Engineer: The target is small ubiquitin-related modifier 2-like from Solanoideae, possibly one domain of it: MEQPRNVNSILELTIQSQDGSKLFFRMKPNITMRTIFKYYCKEKQIIDYRTVHFVFDGQRISARMTVEEAGLKDSNQIDAVLDQDGGGYAL

The starting antibody Fv is: VH: EVQLVESGGGLVQPGGSLRLSCAASGFTFSNYQDHWVRQAPGKGLEWVASIYLSDGSTSYADSVKGRFTISADTSKNTAYLQMNSLRAEDTAVYYCARTRVTRFDDIEIYNNRLYWGQGTLVTVSS VL: DIQMTQSPSSLSASVGDRVTITCRASQSIFSMLAWYQQKPGKAPKLLIYSASDLQSGVPSRFSGSRSGTDFTLTISSLQPEDFATYYCQQTFGPWTFGQGTKVEIK

Modelled complex:
Amino acid sequence: MEQPRNVNSILELTIQSQDGSKLFFRMKPNITMRTIFKYYCKEKQIIDYRTVHFVFDGQRISARMTVEEAGLKDSNQIDAVLDQDGGGYAL
Amino acid sequence: EVQLVESGGGLVQPGGSLRLSCAASGFTFSNYQDHWVRQAPGKGLEWVASIYLSDGSTSYADSVKGRFTISADTSKNTAYLQMNSLRAEDTAVYYCARTRVTRFDDIEIYNNRLYWGQGTLVTVSS
Amino acid sequence: DIQMTQSPSSLSASVGDRVTITCRASQSIFSMLAWYQQKPGKAPKLLIYSASDLQSGVPSRFSGSRSGTDFTLTISSLQPEDFATYYCQQTFGPWTFGQGTKVEIK
């Protein structure tokens, strides 16, 4: 008999802003990082998520990856750093 | 600053009805969940009901299902608890509370902040 | 239902003591736990949210921690104004509270 998956299929991630405030996201791991970044920006009233550096474990996260593909686990924290200089997306 | 103020408590006989109000002010976010929590004299805290303002979905403690209705009027920034068929064990101080939460399909976004009112006393006694 | 088992139910302590109160959740609630202080006749006052985040205006002698489903509230040096009843609360599912811990003057 197949076990229920709904209890173990949800992750919680945190995005911490530069001001120290936190937003918590609960989702299935097949959700794209783009979706998460867009909603973070909507909540922070930022027009374009591409102007924000989303960093985990020292590396910028690709918007095209799913949560699972980005290697994110439950309770992981992503840092959001706003790009103010316009030229620093890859930095 | 941010404020939640309960009103509508009072003395009522068993089988009667009351409607509690929770007036909100100073909040800058439009997506939230409102809650009612009660505390009977000398007892601990008991959750009563919640409403998600984004889609209007509600939930209730078993002890109040079928008798209490939580609702909200966003144009007045006010949540309500309609209490019908009141019993002596419903005697308590009733608190409203608010949490920021946004729910889309498979994603829930929140900041875990909780805001509380001061409480309003409901006494159910013959 | 997610049960919150809070211990102890009461304790006696002196000013300056380190006080520790624990809550255990019956299942994973992630970090979705809050701690409250309540004095007689007053509404609960939020101390800690997200298991370990200190509410604005709360003295730094209060702290919270999480280990799995075990949660701890610590008062590093008890003050006269800290004699109260303390509650934990989970916010992951339909809200449930611990039964409370009364902290009394020894």

How does it sit?

Analyst: The structures and binding changes here are all computed, not measured. Numbering is sequential along each chain; binder residues are labelled heavy or light, and all others belong to the target.

CDR-H3 runs along a target strand, heavy Glu108 and Tyr110 pairing backbones with Arg26 and Phe24. Heavy Phe104, Ile107 and Ile109 gather around helix residue Tyr39, while heavy Arg100 and Thr102 engage Glu43. Light Phe30 rests against Glu12 and Asp74, and light Asp53 forms a salt bridge with Lys22.

Engineer: The first step changes heavy isoleucine 107 to valine, asparagine 111 to glutamine and asparagine 112 to phenylalanine, plus light methionine 32 to tyrosine. What happens?

Analyst: It ranks about the same, so the start remains the current lead. Heavy Gln111 packs against Leu23 and light Tyr32 reaches Glu12, but heavy Tyr110 loses its Glu12 hydrogen bond. Gains and losses may cancel.

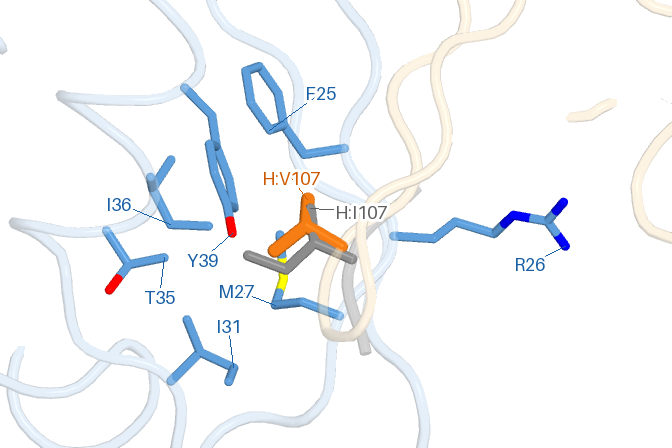
Heavy isoleucine 107 to valine near Phe25, Ile36 and Tyr39, with the old side chain gray, the new orange and the target blue. Only one of the repeated predictions is pictured each time, with dashes for its possible hydrogen bonds; only those that persist from model to model count as bonds in the text.

Engineer: Heavy asparagine 111 to lysine?

Analyst: Computed binding goes down. Asparagine only grazes the strand, whereas lysine lies against Leu23, perhaps bringing positive charge too near Lys22.

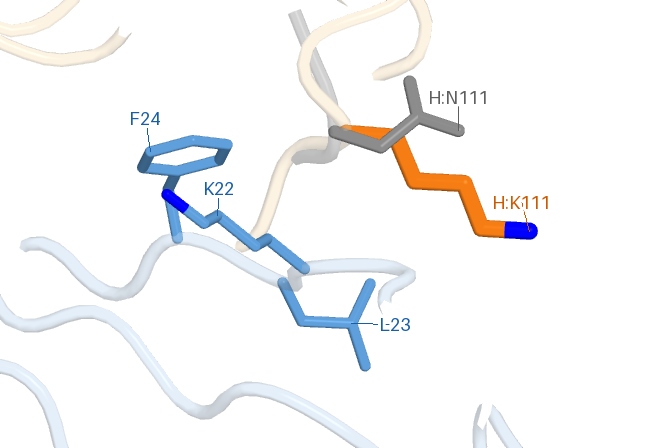
Heavy asparagine 111 to lysine beside Lys22, Leu23 and Phe24.

Engineer: Heavy isoleucine 109 to serine?

Analyst: That ranks lower. Serine hydrogen-bonds to the Phe24 backbone but gives up Tyr39. The space between aromatic Phe25 and Tyr39 seems to need hydrophobic bulk.

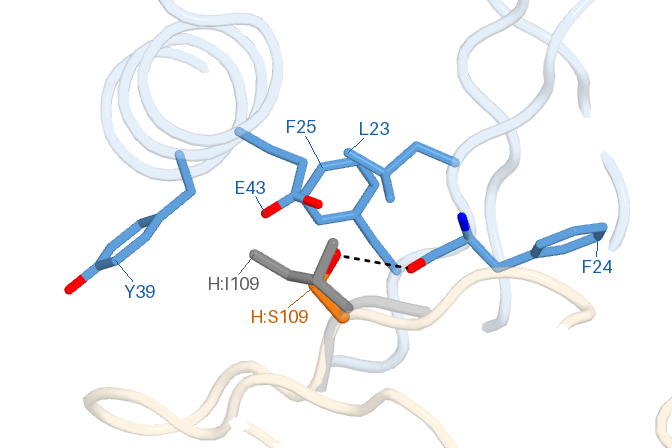
Heavy isoleucine 109 to serine near Phe25 and Tyr39.

Engineer: Light phenylalanine 30 to threonine?

Analyst: It is predicted to bind more tightly and becomes the current lead. Threonine leaves Asp74 but hydrogen-bonds to Glu12, a hydroxyl plausibly suiting that carboxylate. Light Phe92 also gains a backbone hydrogen bond to Arg26.

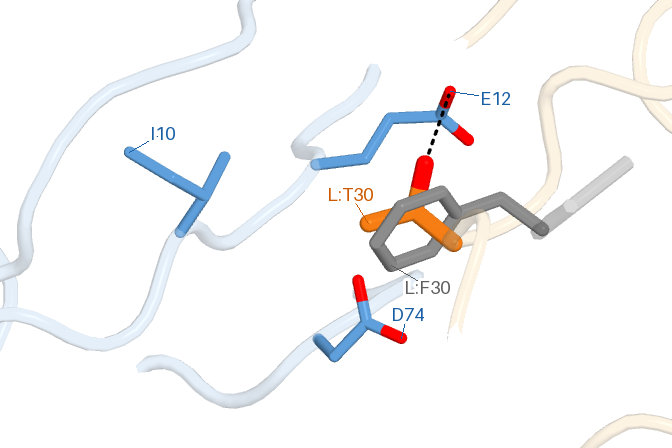
Light phenylalanine 30 to threonine near Glu12 and Asp74.

Engineer: What about heavy phenylalanine 104 to leucine and aspartate 106 to glycine, with light threonine 30 to phenylalanine and methionine 32 to alanine?

Analyst: Computed binding goes up, and all four changes carry forward. The restored light Phe30 now covers Ile10 and Leu11 too, and the light Ser31 backbone bonds to Glu12. Heavy Leu104 stays on Tyr39. The smaller light Ala32 may let its loop settle closer, though no single change can take the credit.

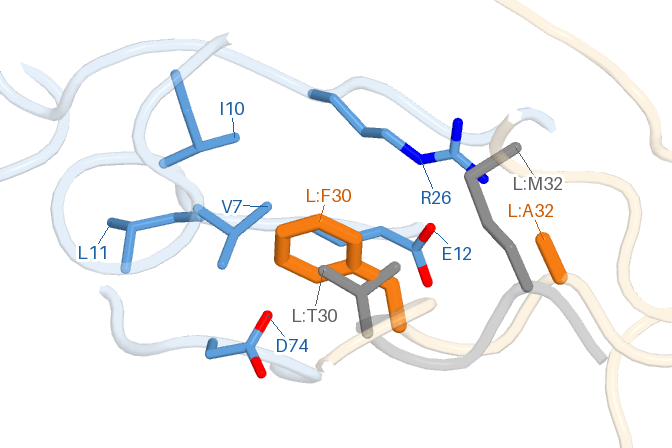
Light threonine 30 to phenylalanine and methionine 32 to alanine near Ile10, Glu12 and Arg26.

Engineer: Heavy aspartate 105 to threonine, glutamate 108 to glutamine, isoleucine 109 to proline and tyrosine 110 to methionine?

Analyst: This ranks far lower, with no reliable placement on the target. The old residues hold Tyr39 and the strand. Proline might disrupt the backbone pairing, but there are no dependable new contacts to judge from.

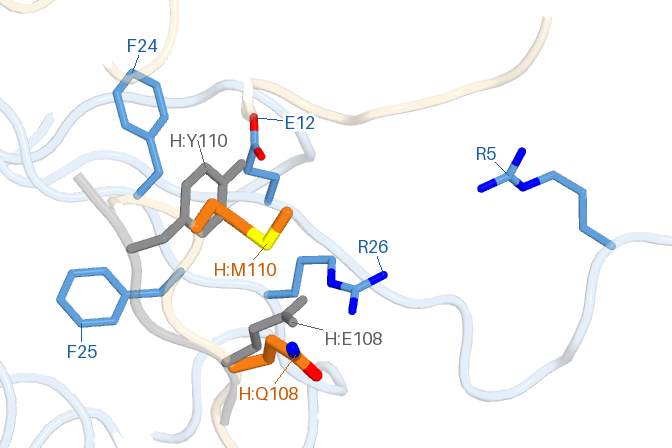
Heavy tyrosine 110 to methionine and glutamate 108 to glutamine, with Phe24 and Arg26.

Engineer: Heavy tyrosine 110 to phenylalanine, asparagine 111 to glutamine and asparagine 112 to leucine, plus light phenylalanine 92 to leucine?

Analyst: The design is predicted to bind more weakly. Heavy Phe110 keeps the backbone pairing but lacks tyrosine's hydrogen bonds to Glu12 and Arg26, and light Ser31 also releases Glu12. Added packing apparently fails to compensate.

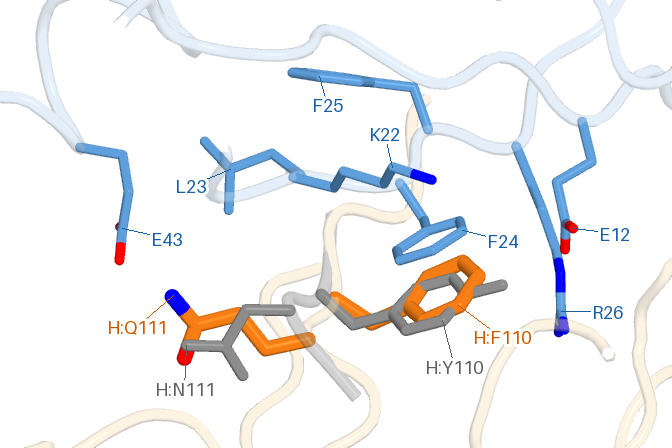
Heavy tyrosine 110 to phenylalanine and asparagine 111 to glutamine near Glu12, Leu23 and Arg26.

Engineer: Heavy arginine 100 to histidine, with light alanine 51 to valine and phenylalanine 92 to valine?

Analyst: This step ranks higher and gives the new current lead. Heavy His100 replaces the Glu43 salt bridge with a hydrogen bond, while heavy Thr102 and Ile109 gain contacts there. Light Val51 has no stable contact, and light Val92 only brushes Arg26. A closer fit around Glu43 may outweigh the lost salt bridge from heavy Glu108 to Arg26.

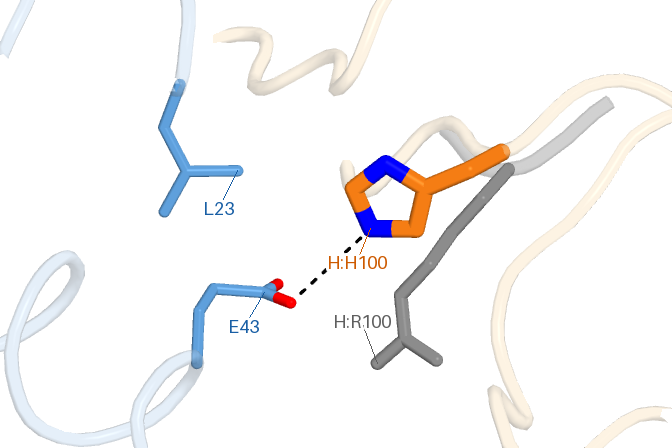
Heavy arginine 100 to histidine near Leu23 and Glu43.

Engineer: Heavy aspartate 55 to serine?

Analyst: Computed binding is essentially unchanged, so the change is dropped. Neither residue at this CDR-H2 position steadily touches the target.

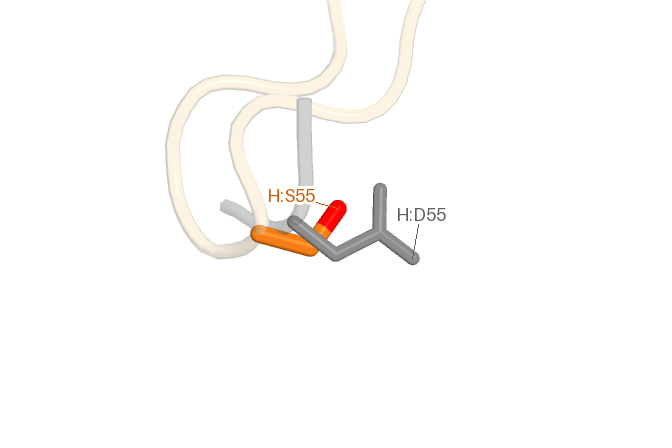
Heavy aspartate 55 to serine, with no target residue nearby.

Engineer: Heavy isoleucine 109 to leucine, with light phenylalanine 30 to tryptophan and alanine 32 to arginine?

Analyst: It ranks about level, and the current lead stays. Heavy Leu109 keeps all of isoleucine's partners. Light Trp30 loses Leu11 and Asp74, and light Arg32 puts positive charge near Arg26, possibly offset by heavy Glu108 regaining its salt bridge.

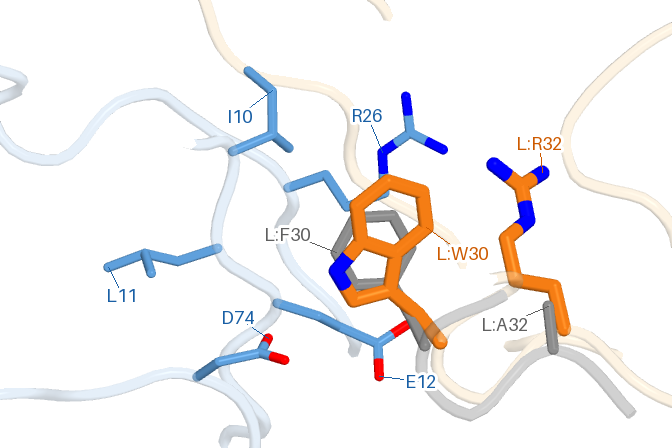
Light phenylalanine 30 to tryptophan and alanine 32 to arginine near Ile10, Glu12 and Arg26.

Engineer: Heavy threonine 102 to isoleucine, aspartate 105 to proline, glutamate 108 to threonine and arginine 113 to lysine?

Analyst: Computed binding holds steady, and nothing carries forward. Heavy Ile102 swaps a Glu43 hydrogen bond for packing, and heavy Pro105 leaves Tyr39. Heavy Thr108 preserves the backbone pairing with Arg26, suggesting glutamate itself is dispensable.

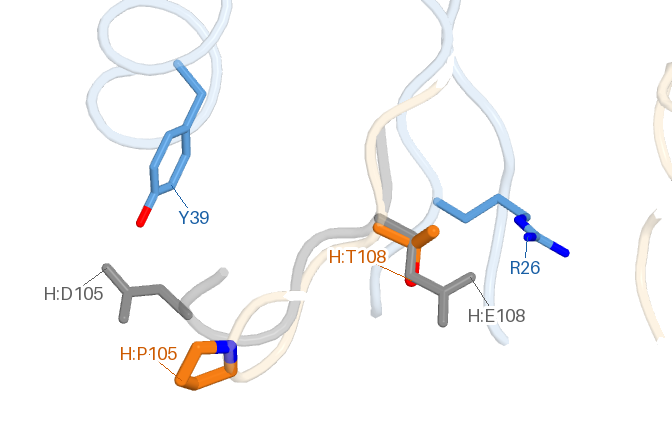
Heavy glutamate 108 to threonine and aspartate 105 to proline, with Arg26 and Tyr39.

Engineer: Heavy aspartate 105 to phenylalanine, glutamate 108 to arginine and asparagine 111 to valine?

Analyst: Computed binding goes down sharply. Heavy Phe105 leaves Tyr39, but the previous step tolerates that loss. Heavy Arg108 keeps the backbone pairing and might repel Arg26, although the contacts alone don't explain so large a drop.

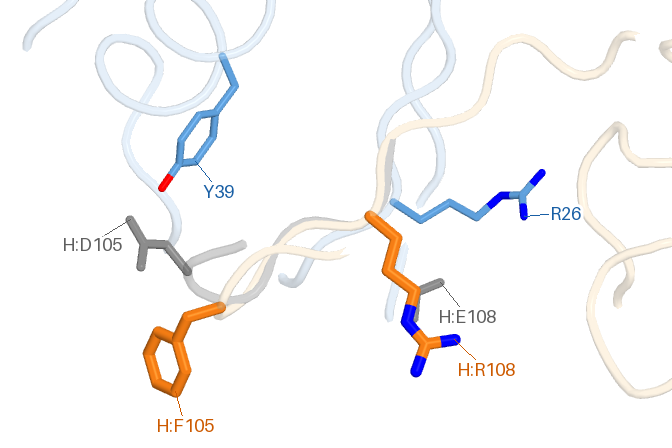
Heavy glutamate 108 to arginine and aspartate 105 to phenylalanine, with Arg26 and Tyr39.

Engineer: Heavy glycine 106 to serine, isoleucine 107 to tyrosine, asparagine 111 to phenylalanine and asparagine 112 to aspartate?

Analyst: That is predicted to bind far more weakly. Heavy Ile107 nestles among Phe25, Ile31, Thr35 and Ile36, whereas tyrosine retains only Ile31. Heavy Asp105 also loses Tyr39. The new tyrosine may be too large, though the other changes could contribute.

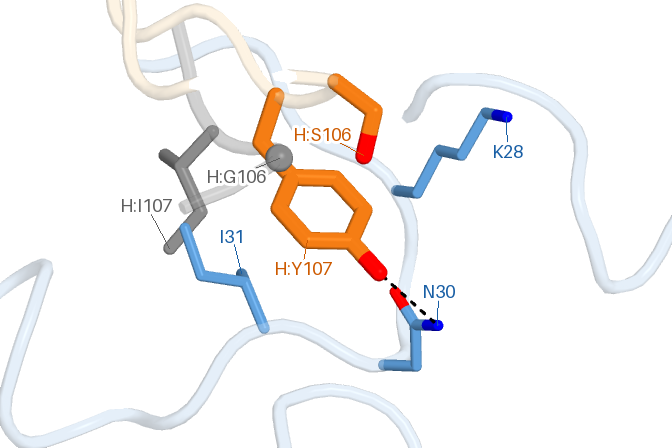
Heavy isoleucine 107 to tyrosine and glycine 106 to serine near Lys28 and Ile31, with the old binder overlaid on the new pose.

Engineer: Heavy asparagine 112 to valine?

Analyst: It ranks lower. Both residues contact Phe24, but heavy Ile109 loses Leu23 and Glu43, so branched valine may shift the loop.

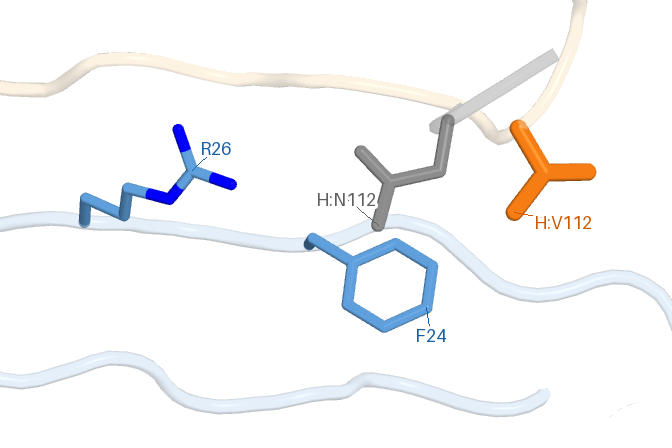
Heavy asparagine 112 to valine, with Phe24 and Arg26.

Engineer: Heavy histidine 100 to lysine, tyrosine 110 to methionine and asparagine 112 to valine, plus light aspartate 53 to glutamine?

Analyst: Computed binding goes down steeply. Heavy Lys100 forms a salt bridge with Glu43, but heavy Met110 gives up Arg26, heavy Val112 leaves Phe24, and light Gln53 loses the Lys22 salt bridge. These losses along the strand probably add up.

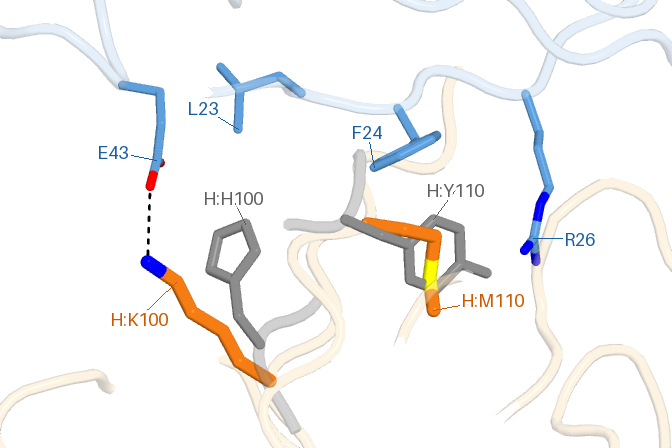
Heavy tyrosine 110 to methionine and histidine 100 to lysine near Phe24, Arg26 and Glu43.

Engineer: Heavy histidine 100 to glutamate, threonine 102 to isoleucine and isoleucine 107 to threonine, with light phenylalanine 30 to arginine?

Analyst: This one is predicted to bind more weakly. Heavy Glu100 and Ile102 lose the hydrogen bonds to Glu43, which may repel the new acid, and heavy Thr107 shifts to Met27 and Tyr39. A salt bridge from light Arg30 to Asp74 seems insufficient, with that arginine also near positive Arg26.

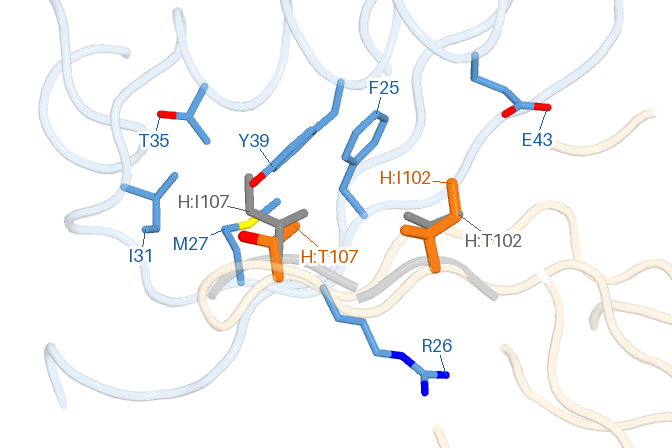
Heavy isoleucine 107 to threonine and threonine 102 to isoleucine near Met27, Tyr39 and Glu43.

Engineer: Light serine 31 to glutamate?

Analyst: The step ranks lower. The backbone hydrogen bond to Glu12 survives, but the side-chain bond goes, and the two carboxylates probably repel.

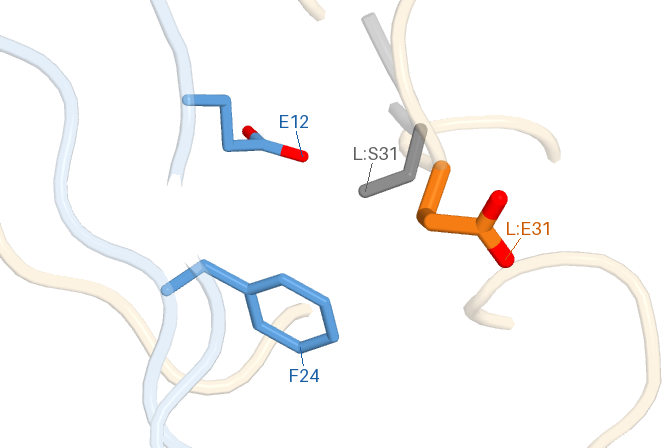
Light serine 31 to glutamate near Glu12 and Phe24.

Engineer: Which design is best overall?

Analyst: The lead from the eighth step, which ranks far higher than the start. It carries heavy His100, Leu104 and Gly106 with light Ala32, Val51 and Val92: VH: EVQLVESGGGLVQPGGSLRLSCAASGFTFSNYQDHWVRQAPGKGLEWVASIYLSDGSTSYADSVKGRFTISADTSKNTAYLQMNSLRAEDTAVYYCARTHVTRLDGIEIYNNRLYWGQGTLVTVSS VL: DIQMTQSPSSLSASVGDRVTITCRASQSIFSALAWYQQKPGKAPKLLIYSVSDLQSGVPSRFSGSRSGTDFTLTISSLQPEDFATYYCQQTVGPWTFGQGTKVEIK

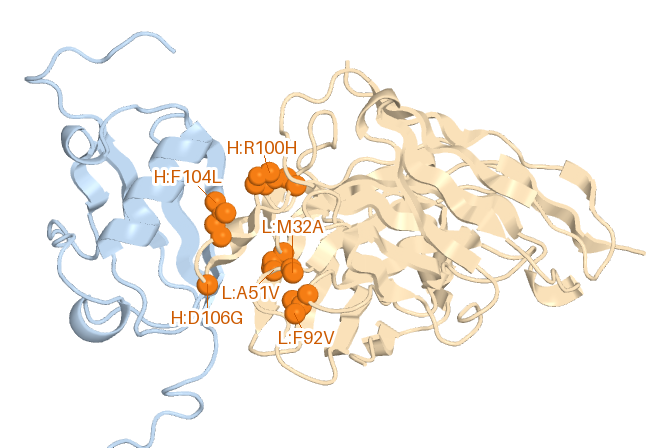
The final complex, with the target pale blue, the binder pale orange and side chains differing from the start as orange spheres.

Engineer: What does this target want from a binder?

Analyst: The predictions favor a loop that pairs its backbone with Phe24 and Arg26 and fills the space between strand and helix with medium-sized aliphatic side chains at heavy 107 and 109. Around that core, they favor tyrosine at heavy 110, asparagine at heavy 111 and 112, and hydrogen-bond partners for Glu43 and Glu12, such as heavy His100 and light Ser31. Light Asp53 complements Lys22, while light 30 can be threonine or aromatic, depending on context.

They disfavor serine at heavy 109, lysine at heavy 111, valine at heavy 112 and glutamate at light 31. Less certainly, since the changes come in groups, they also argue against a large ring at heavy 107, positive charge at heavy 108 and proline within the paired stretch.